Design review of a nanobody against a DUF2147 protein

The site on this DUF2147 domain-containing protein from Saprospiraceae posed a mixed chemical problem: a greasy loop of methionine, valine, isoleucine and leucine lay beside strands bearing charged side chains. A binder had to cover the first without burying the second unpaired. All structures, and the direction of every change in binding, were computed and never checked by experiment.

Target sequence: MKYRISLFILLGIFVQSGFSQNAIGIWKNLDDSDGKEKSHIEIYEHNGKLRGKVIKLLPSATITKCDQCTGDKKGKSLVGMDILWDMVKVGNKWENGEILDPKSGKIYSCKIELDGKDKLKVRGFMGVSILGRTQTWYKVK

Starting nanobody: EVQLVESGGGLVQTGDSLRLSCAASGSTGSIDVMAWFRQAPGKQRELVARVFDDGDIYYADFAKVRFTISRDTAKQTVYLQMSSLRPEDTAVYYCAVTVRGKFYWGQGTQVTVSS

Here is the predicted structure of the unmutated complex.
Amino acid sequence: MKYRISLFILLGIFVQSGFSQNAIGIWKNLDDSDGKEKSHIEIYEHNGKLRGKVIKLLPSATITKCDQCTGDKKGKSLVGMDILWDMVKVGNKWENGEILDPKSGKIYSCKIELDGKDKLKVRGFMGVSILGRTQTWYKVK
Amino acid sequence: EVQLVESGGGLVQTGDSLRLSCAASGSTGSIDVMAWFRQAPGKQRELVARVFDDGDIYYADFAKVRFTISRDTAKQTVYLQMSSLRPEDTAVYYCAVTVRGKFYWGQGTQVTVSS
Repeated sequence: MKYRISLFILLGIFVQSGFSQNAIGIWKNLDDSDGKEKSHIEIYEHNGKLRGKVIKLLPSATITKCDQCTGDKKGKSLVGMDILWDMVKVGNKWENGEILDPKSGKIYSCKIELDGKDKLKVRGFMGVSILGRTQTWYKVK
Repeated sequence: EVQLVESGGGLVQTGDSLRLSCAASGSTGSIDVMAWFRQAPGKQRELVARVFDDGDIYYADFAKVRFTISRDTAKQTVYLQMSSLRPEDTAVYYCAVTVRGKFYWGQGTQVTVSS
């Protein structure tokens, strides 16, 4: 007699073990030139995909509006703006989404990956990932 | 719609310097990334260096001391200055660019370093 109850218990345990490797939260990025905090980004879930919103700009930020953006984002305040969207979980990483660089207004394909408990590797690229570049975002909370 | 023409390859001796050039033409608009790759005989093609339109540069470990990448936006041209060349630098060197999310290869230029 197979214990079908054990399958339900295993599924419950499997769901709980997923919380420790989540990119959801508040992250800070740093200015490459001086190592000071530039902004805080909240990563959150919408319709099963991750998005990221600028929630705070710090004094090292060089812009406050997306003047180089196109469409609905042109000239809008960076605080409150989604800059990361449509990230799909693929194994232990998130892929197939996009990230906006507010300074240039350019949109890059994006991959993100946790590096330990307190770092997030955010890679933006056009065409092929090998020609991209990676930022490290650090956990705030 | 985008063409890449490499030049500056050739046969040189160990210790020599060589400057590669790659000019992009056609429907380029703004070029996002310009790069050099190389492929030695019997090996996989590998990234040497790349430069973004904002000047951000990356070098492979083997290149960061002896090679310098630069770009001239007005000419839509990328350069690779190679110094202190060694026989292991013998390869076909390929230019590559990214334009509007598409990746383009050049035909390559041969660099041969004799001992």

Numbering runs sequentially along each chain, without an antibody scheme. In the starting model, the nanobody's Val33, Ala35, Phe37, Arg50, Phe52 and Phe103 surrounded target Leu131. Its Asp32 and Asp53 formed salt bridges with target Lys106, and its Asp54 and Asp56 with target Arg133. Each trial mutated the best nanobody so far, called the reference, and was compared with it.

Trial 1 introduced R50W in CDR2 and G101R in CDR3, and outperformed the starting design in silico. Gly101 had only grazed target Met126 and Gly127, whereas Arg101 lay against Met126 and hydrogen-bonded to Ser109 and the Ile107 backbone. Trp50 preserved the old contacts with target Leu131 and the Gly132 backbone. The new reach to the strand plausibly helped, although neither mutation was tested alone. This design became the reference.

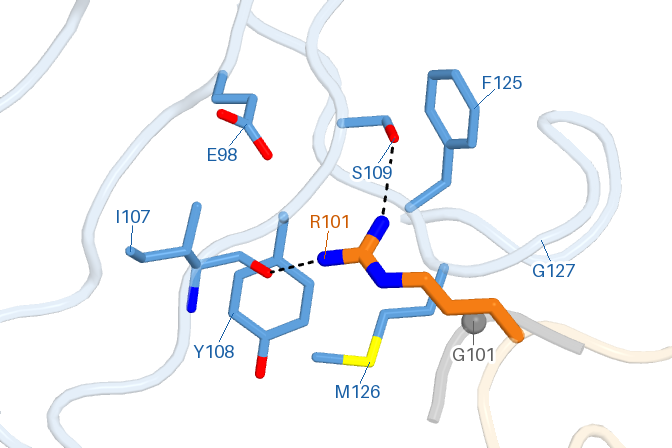
G101R near target Ile107, Ser109 and Met126, with the old residue gray, the new one orange and the target blue. The close-ups each come from a single predicted structure, whose polar contacts are dashed; the discussion ignores those that don't recur across predictions.

Trial 2 combined D32F in CDR1 with W50L and F103L, and the predicted effect was negative. Phe32 added contact with target Tyr108, but Leu50 could not hydrogen-bond to the Gly132 backbone, and Leu103 touched Val128 without reaching Leu131. The losses along the target loop may have outweighed the added packing.

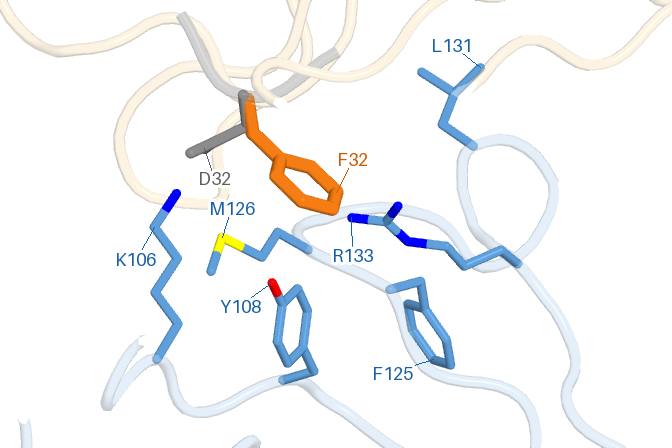
D32F beside target Lys106, Tyr108 and Met126.

With W50R, R101G and F103L, trial 3 underperformed in silico. It amounted to the starting design with Leu103, which again missed target Leu131. Arg50 made the same contacts as tryptophan, while Gly101 gave up the hydrogen bonds to target Ile107 and Ser109, a likely part of the cost.

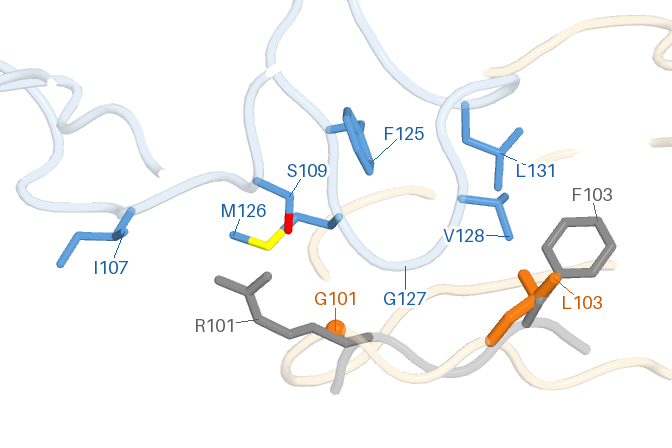
R101G and F103L with target Ile107, Ser109, Val128 and Leu131.

Trial 4 paired D54E with F103Y, for a strongly negative predicted effect. In the reference, Asp54 paired with target Arg133 and Phe103 rested on Val128 and Leu131. The variant could not be placed reliably, so a penalty for the longer acid, or for a hydroxyl near the greasy loop, remained conjecture.

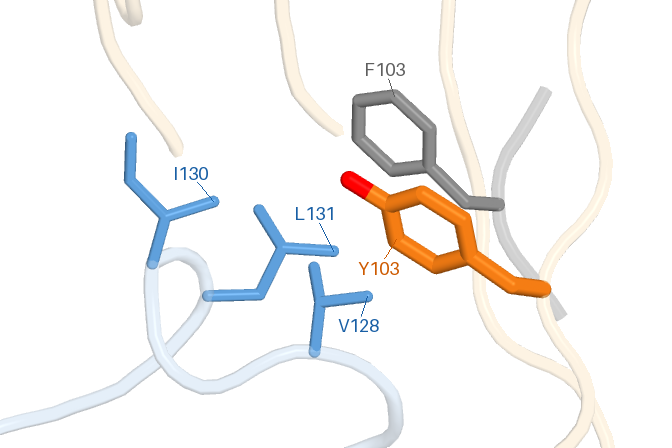
F103Y near target Val128, Ile130 and Leu131.

Trial 5, carrying D53N, Y58R and R101D, underperformed by a wide margin in silico. It neutralized a partner of target Lys106, put a positive charge where Tyr58 had leaned on target Arg133, and reversed the charge at position 101. Electrostatic mismatch was plausible, but no dependable model of the complex emerged to show it.

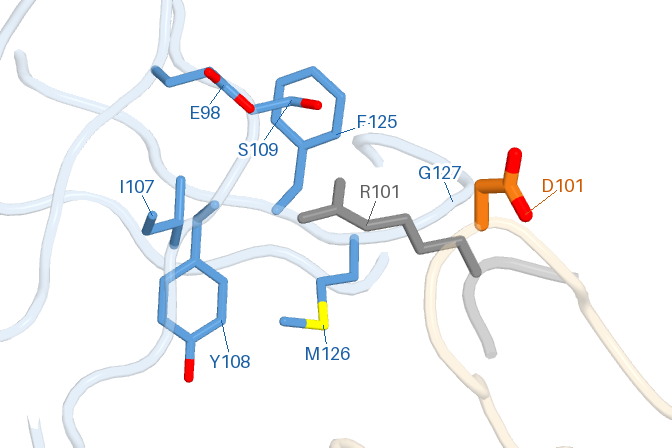
R101D with target Glu98, Ile107 and Ser109.

For W50L, R101T and F103H in trial 6, the predicted effect was large and negative. The original residues had spanned the target from Ile107 and Ser109 to Leu131 and Gly132. Shorter side chains at 50 and 101 and a more polar ring at 103 may have loosened that hold, though the variant's position was uncertain.

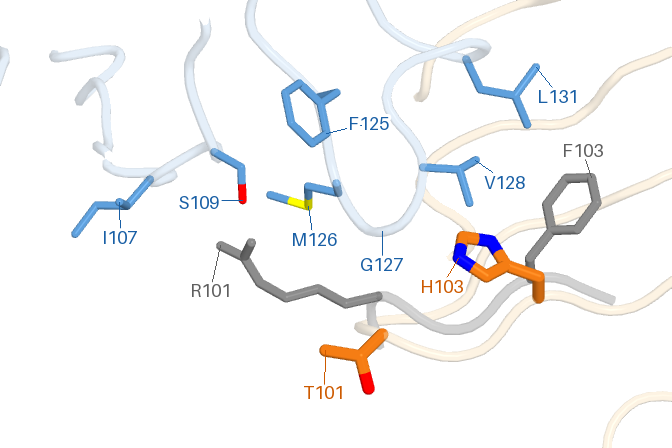
R101T and F103H, laid onto the reference pose, near target Ile107, Ser109, Val128 and Leu131.

Trial 7 made F52V and Y58I in CDR2 and greatly underperformed in silico. Both rings had lain against target Arg133, with Phe52 also covering Gly132. Flat aromatic faces suit arginine's planar end, and branched aliphatic groups may be poor substitutes, but the new contacts could not be established.

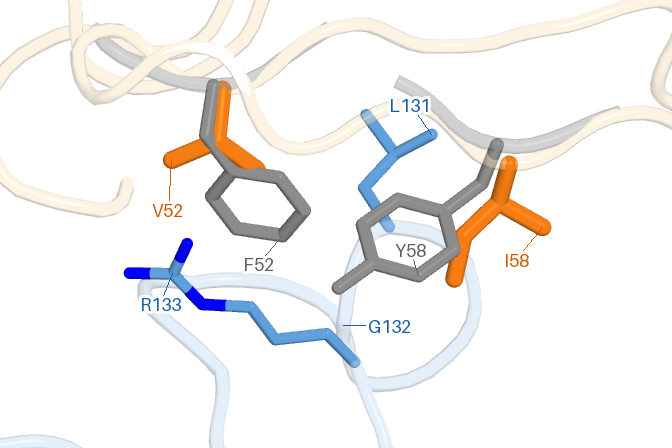
F52V and Y58I, overlaid on the reference pose, with target Leu131, Gly132 and Arg133.

In trial 8, D56N, Y58L and T98S had a sharply negative predicted effect. The mutations removed a charge and a ring next to target Arg133, and trimmed the nanobody's Thr98, which had only brushed target Met126 and Leu131. Without a trustworthy binding arrangement, the loss could not be assigned among them.

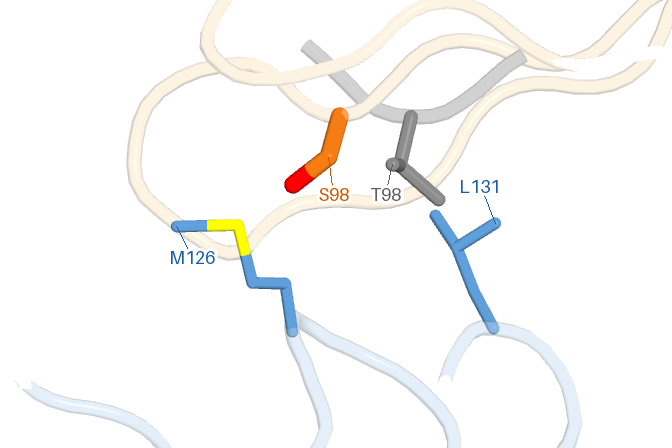
T98S beside target Met126 and Leu131.

The D56M and R101H variant of trial 9 underperformed heavily in silico. Met56 still touched target Arg133 but could form no salt bridge. His101 retained the hydrogen bond to the target's Ile107 backbone and lost that to Ser109. Both His101 and Phe52 gained contact with target Tyr108, suggesting that extra packing did not repay the missing polar interactions.

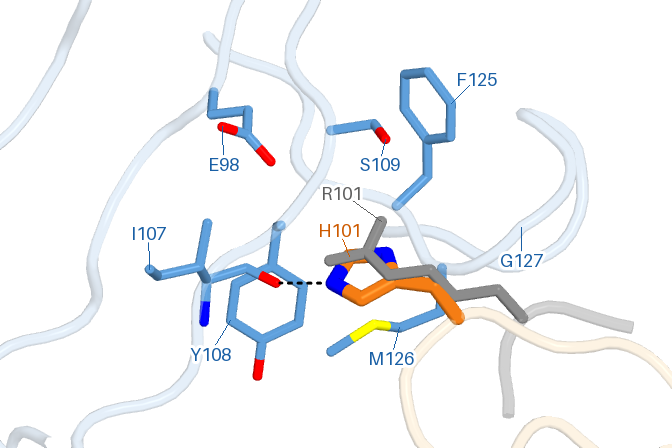
R101H near target Ile107, Tyr108, Ser109 and Met126.

Trial 10 brought together W50Y, F52L and D54W, and its predicted effect was strongly negative. These CDR2 positions had engaged the target from Leu131 through Arg133. Replacing an acid with a bulky indole ruled out Asp54's salt bridge, but the modelled placement was too doubtful to explain more.

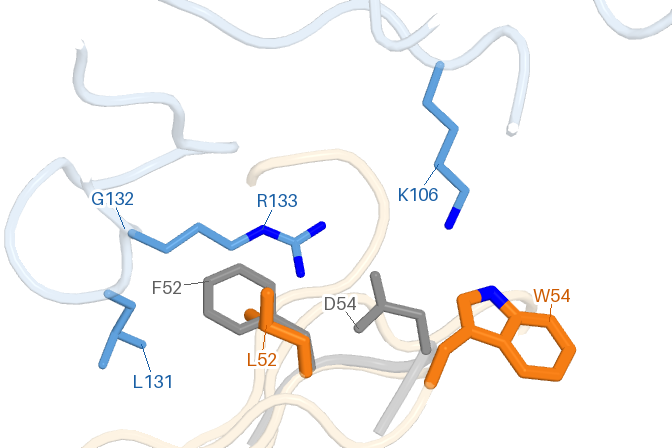
D54W and F52L, superposed on the reference pose, with target Lys106, Gly132 and Arg133.

Trial 11 made V33I in CDR1 with T98V and F103L in CDR3, and the predicted effect was positive. Ile33 reached target Met126 while keeping Leu131, and Val98, with a methyl in place of threonine's hydroxyl, settled against Met126. Leu103 contacted both target Val128 and Leu131. Elsewhere, Phe52 gained packing with target Tyr108, and Arg101 with Ile107.

A closer nonpolar fit around the loop was the likely reason, although no single mutation could be credited. F103L had also appeared in trials 2 and 3, where it missed Leu131, so its fit may have depended on its neighbors. All three mutations were carried into the new reference.

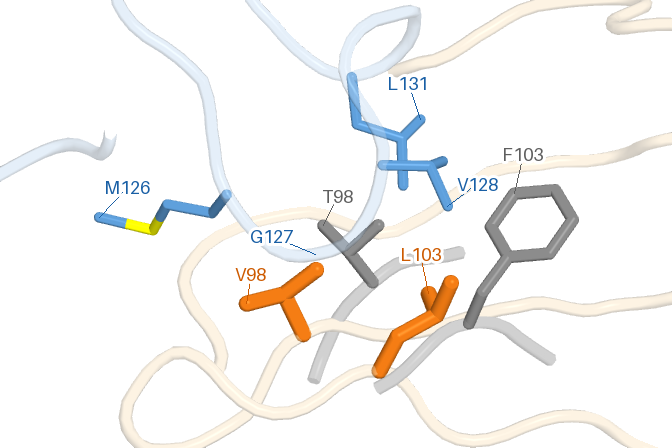
F103L and T98V with target Met126, Val128 and Leu131.

F52V and R101Q, in trial 12, underperformed this reference severely in silico. Arg101 had by now also formed a salt bridge with target Glu98, and of all its contacts Gln101 kept only the Ile107 backbone hydrogen bond. Val52 made no lasting contact where the ring had met target Tyr108, Gly132 and Arg133. Asp54 lost its pairing with Arg133 too, hinting that Phe52 helped organize that region.

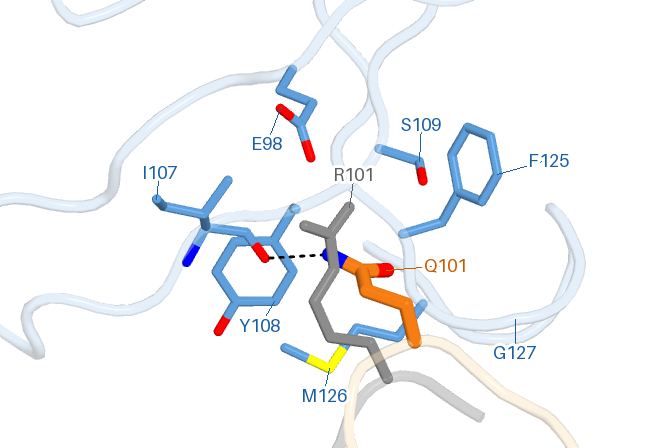
R101Q beside target Glu98, Ile107 and Ser109.

Trial 13 tested D32N with R101Y, and the predicted effect was again strongly negative. Both new residues touched target Met126, and Tyr101 still hydrogen-bonded to the Ile107 backbone. However, the salt bridges to target Lys106 and Glu98 vanished, along with the Ser109 hydrogen bond and Ile33's contact with Met126. Neutral replacements seemed ill suited to this charged edge.

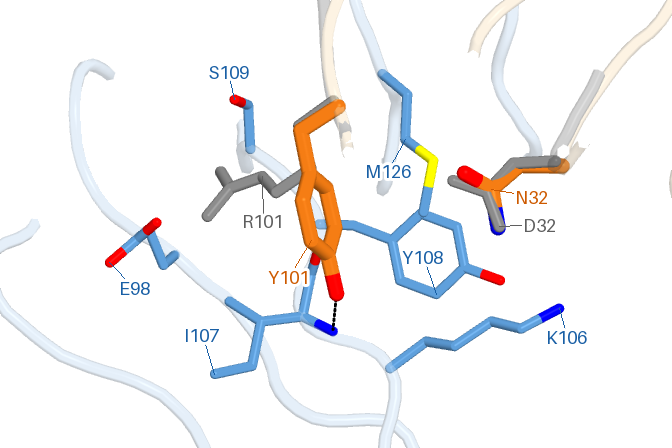
R101Y and D32N with target Glu98, Lys106, Ile107 and Met126.

Combining W50R and L103T, trial 14 underperformed by a large margin in silico. In the current reference, Trp50 hydrogen-bonded to the target's Ile130 backbone and lay against Leu131 and Arg133. Arg50 bonded to Gly132 instead and lost the Arg133 contact, while Thr103 merely skimmed the loop that leucine had covered. Ile33, Phe52 and Arg101 each lost some packing as well, consistent with a generally looser fit.

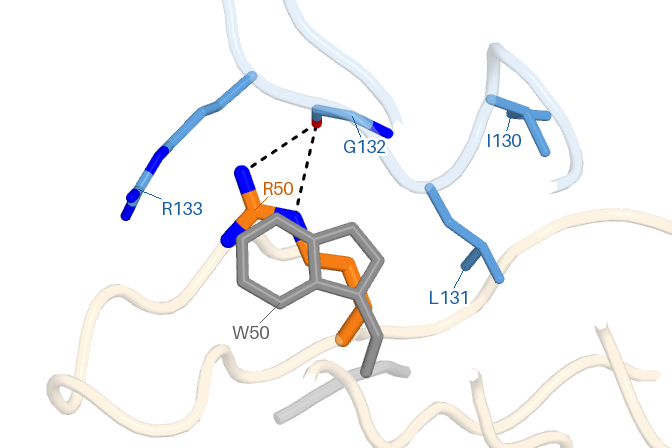
W50R near target Ile130, Leu131, Gly132 and Arg133.

Trial 15 used D32Y and R101K, with a large negative predicted effect. Tyr32 touched target Lys106 but could not pair with its charge. Lys101 preserved the salt bridge to target Glu98 yet lost Ile107, Ser109 and Met126. Charge alone apparently could not reproduce the contacts of arginine's broad guanidinium group, though the mutation at 32 may have shared the cost.

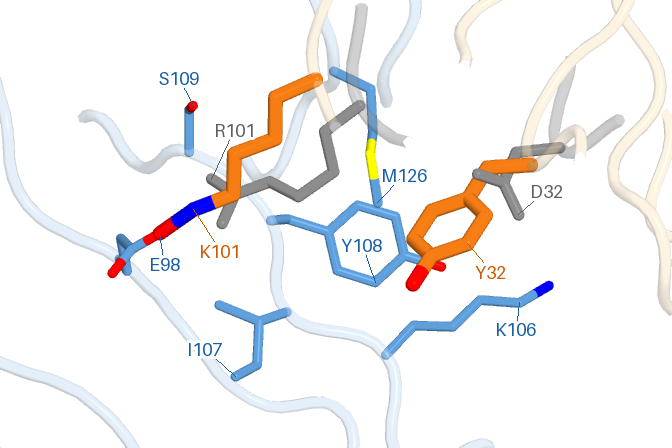
R101K and D32Y beside target Glu98, Lys106 and Ser109.

With D32T and R101F, trial 16 greatly underperformed in silico. Phe101 lay against target Ile107, Tyr108 and Met126 but made none of arginine's polar interactions. Thr32 lost the salt bridge to target Lys106, and Ile33 slipped off Met126. Once more, nonpolar contact seemed a poor exchange for paired charges and hydrogen bonds.

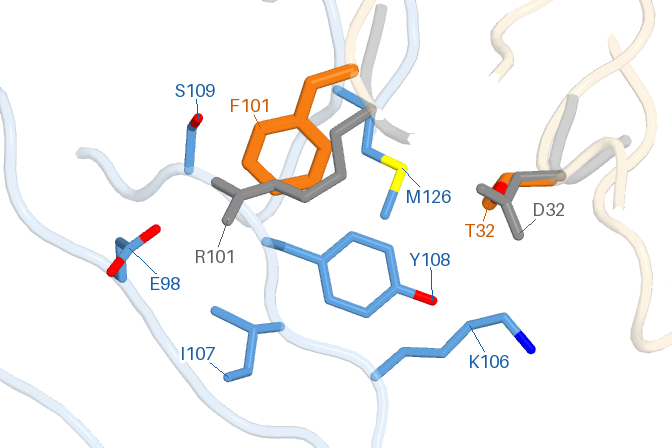
R101F and D32T with target Glu98, Lys106, Tyr108 and Met126.

The best design overall came from trial 11. It carried V33I, R50W, T98V, G101R and F103L, far outperformed the starting nanobody in silico, and had a confidently predicted interface.

Final nanobody: EVQLVESGGGLVQTGDSLRLSCAASGSTGSIDIMAWFRQAPGKQRELVAWVFDDGDIYYADFAKVRFTISRDTAKQTVYLQMSSLRPEDTAVYYCAVVVRRKLYWGQGTQVTVSS

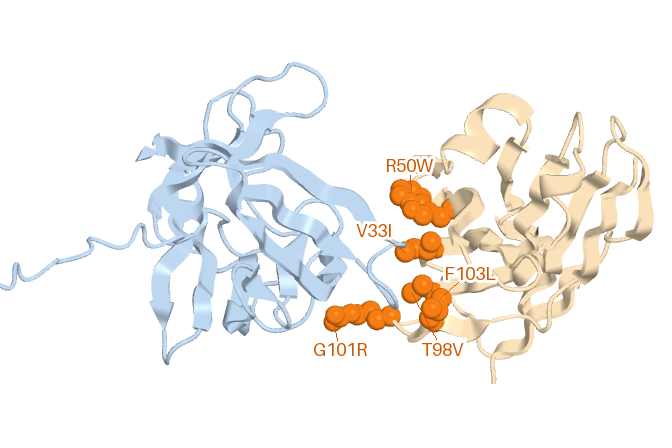
The whole final complex, with the target pale blue, the nanobody pale orange and side chains that differ from the start as orange spheres.

The predictions favored a binder that wrapped the target loop in nonpolar side chains: Ile33 and Val98 at target Met126, Leu103 at Val128 and Leu131, and framework Phe37 and Leu47 at Ile130. Trp50 supplied both packing and a hydrogen bond to the loop's backbone. Along the strands, they favored complementary charge, with Asp32 and Asp53 facing target Lys106, and Asp54 and Asp56 facing target Arg133, alongside aromatic rings at binder positions 52 and 58. At 101 they favored arginine, which linked target Glu98, Ile107, Ser109 and Met126.

The predictions argued against replacing that arginine, altering the aspartates, removing the CDR2 rings or putting a polar group at 103. Because every trial changed several residues, these preferences were better supported as a combined pattern than as rules for single positions.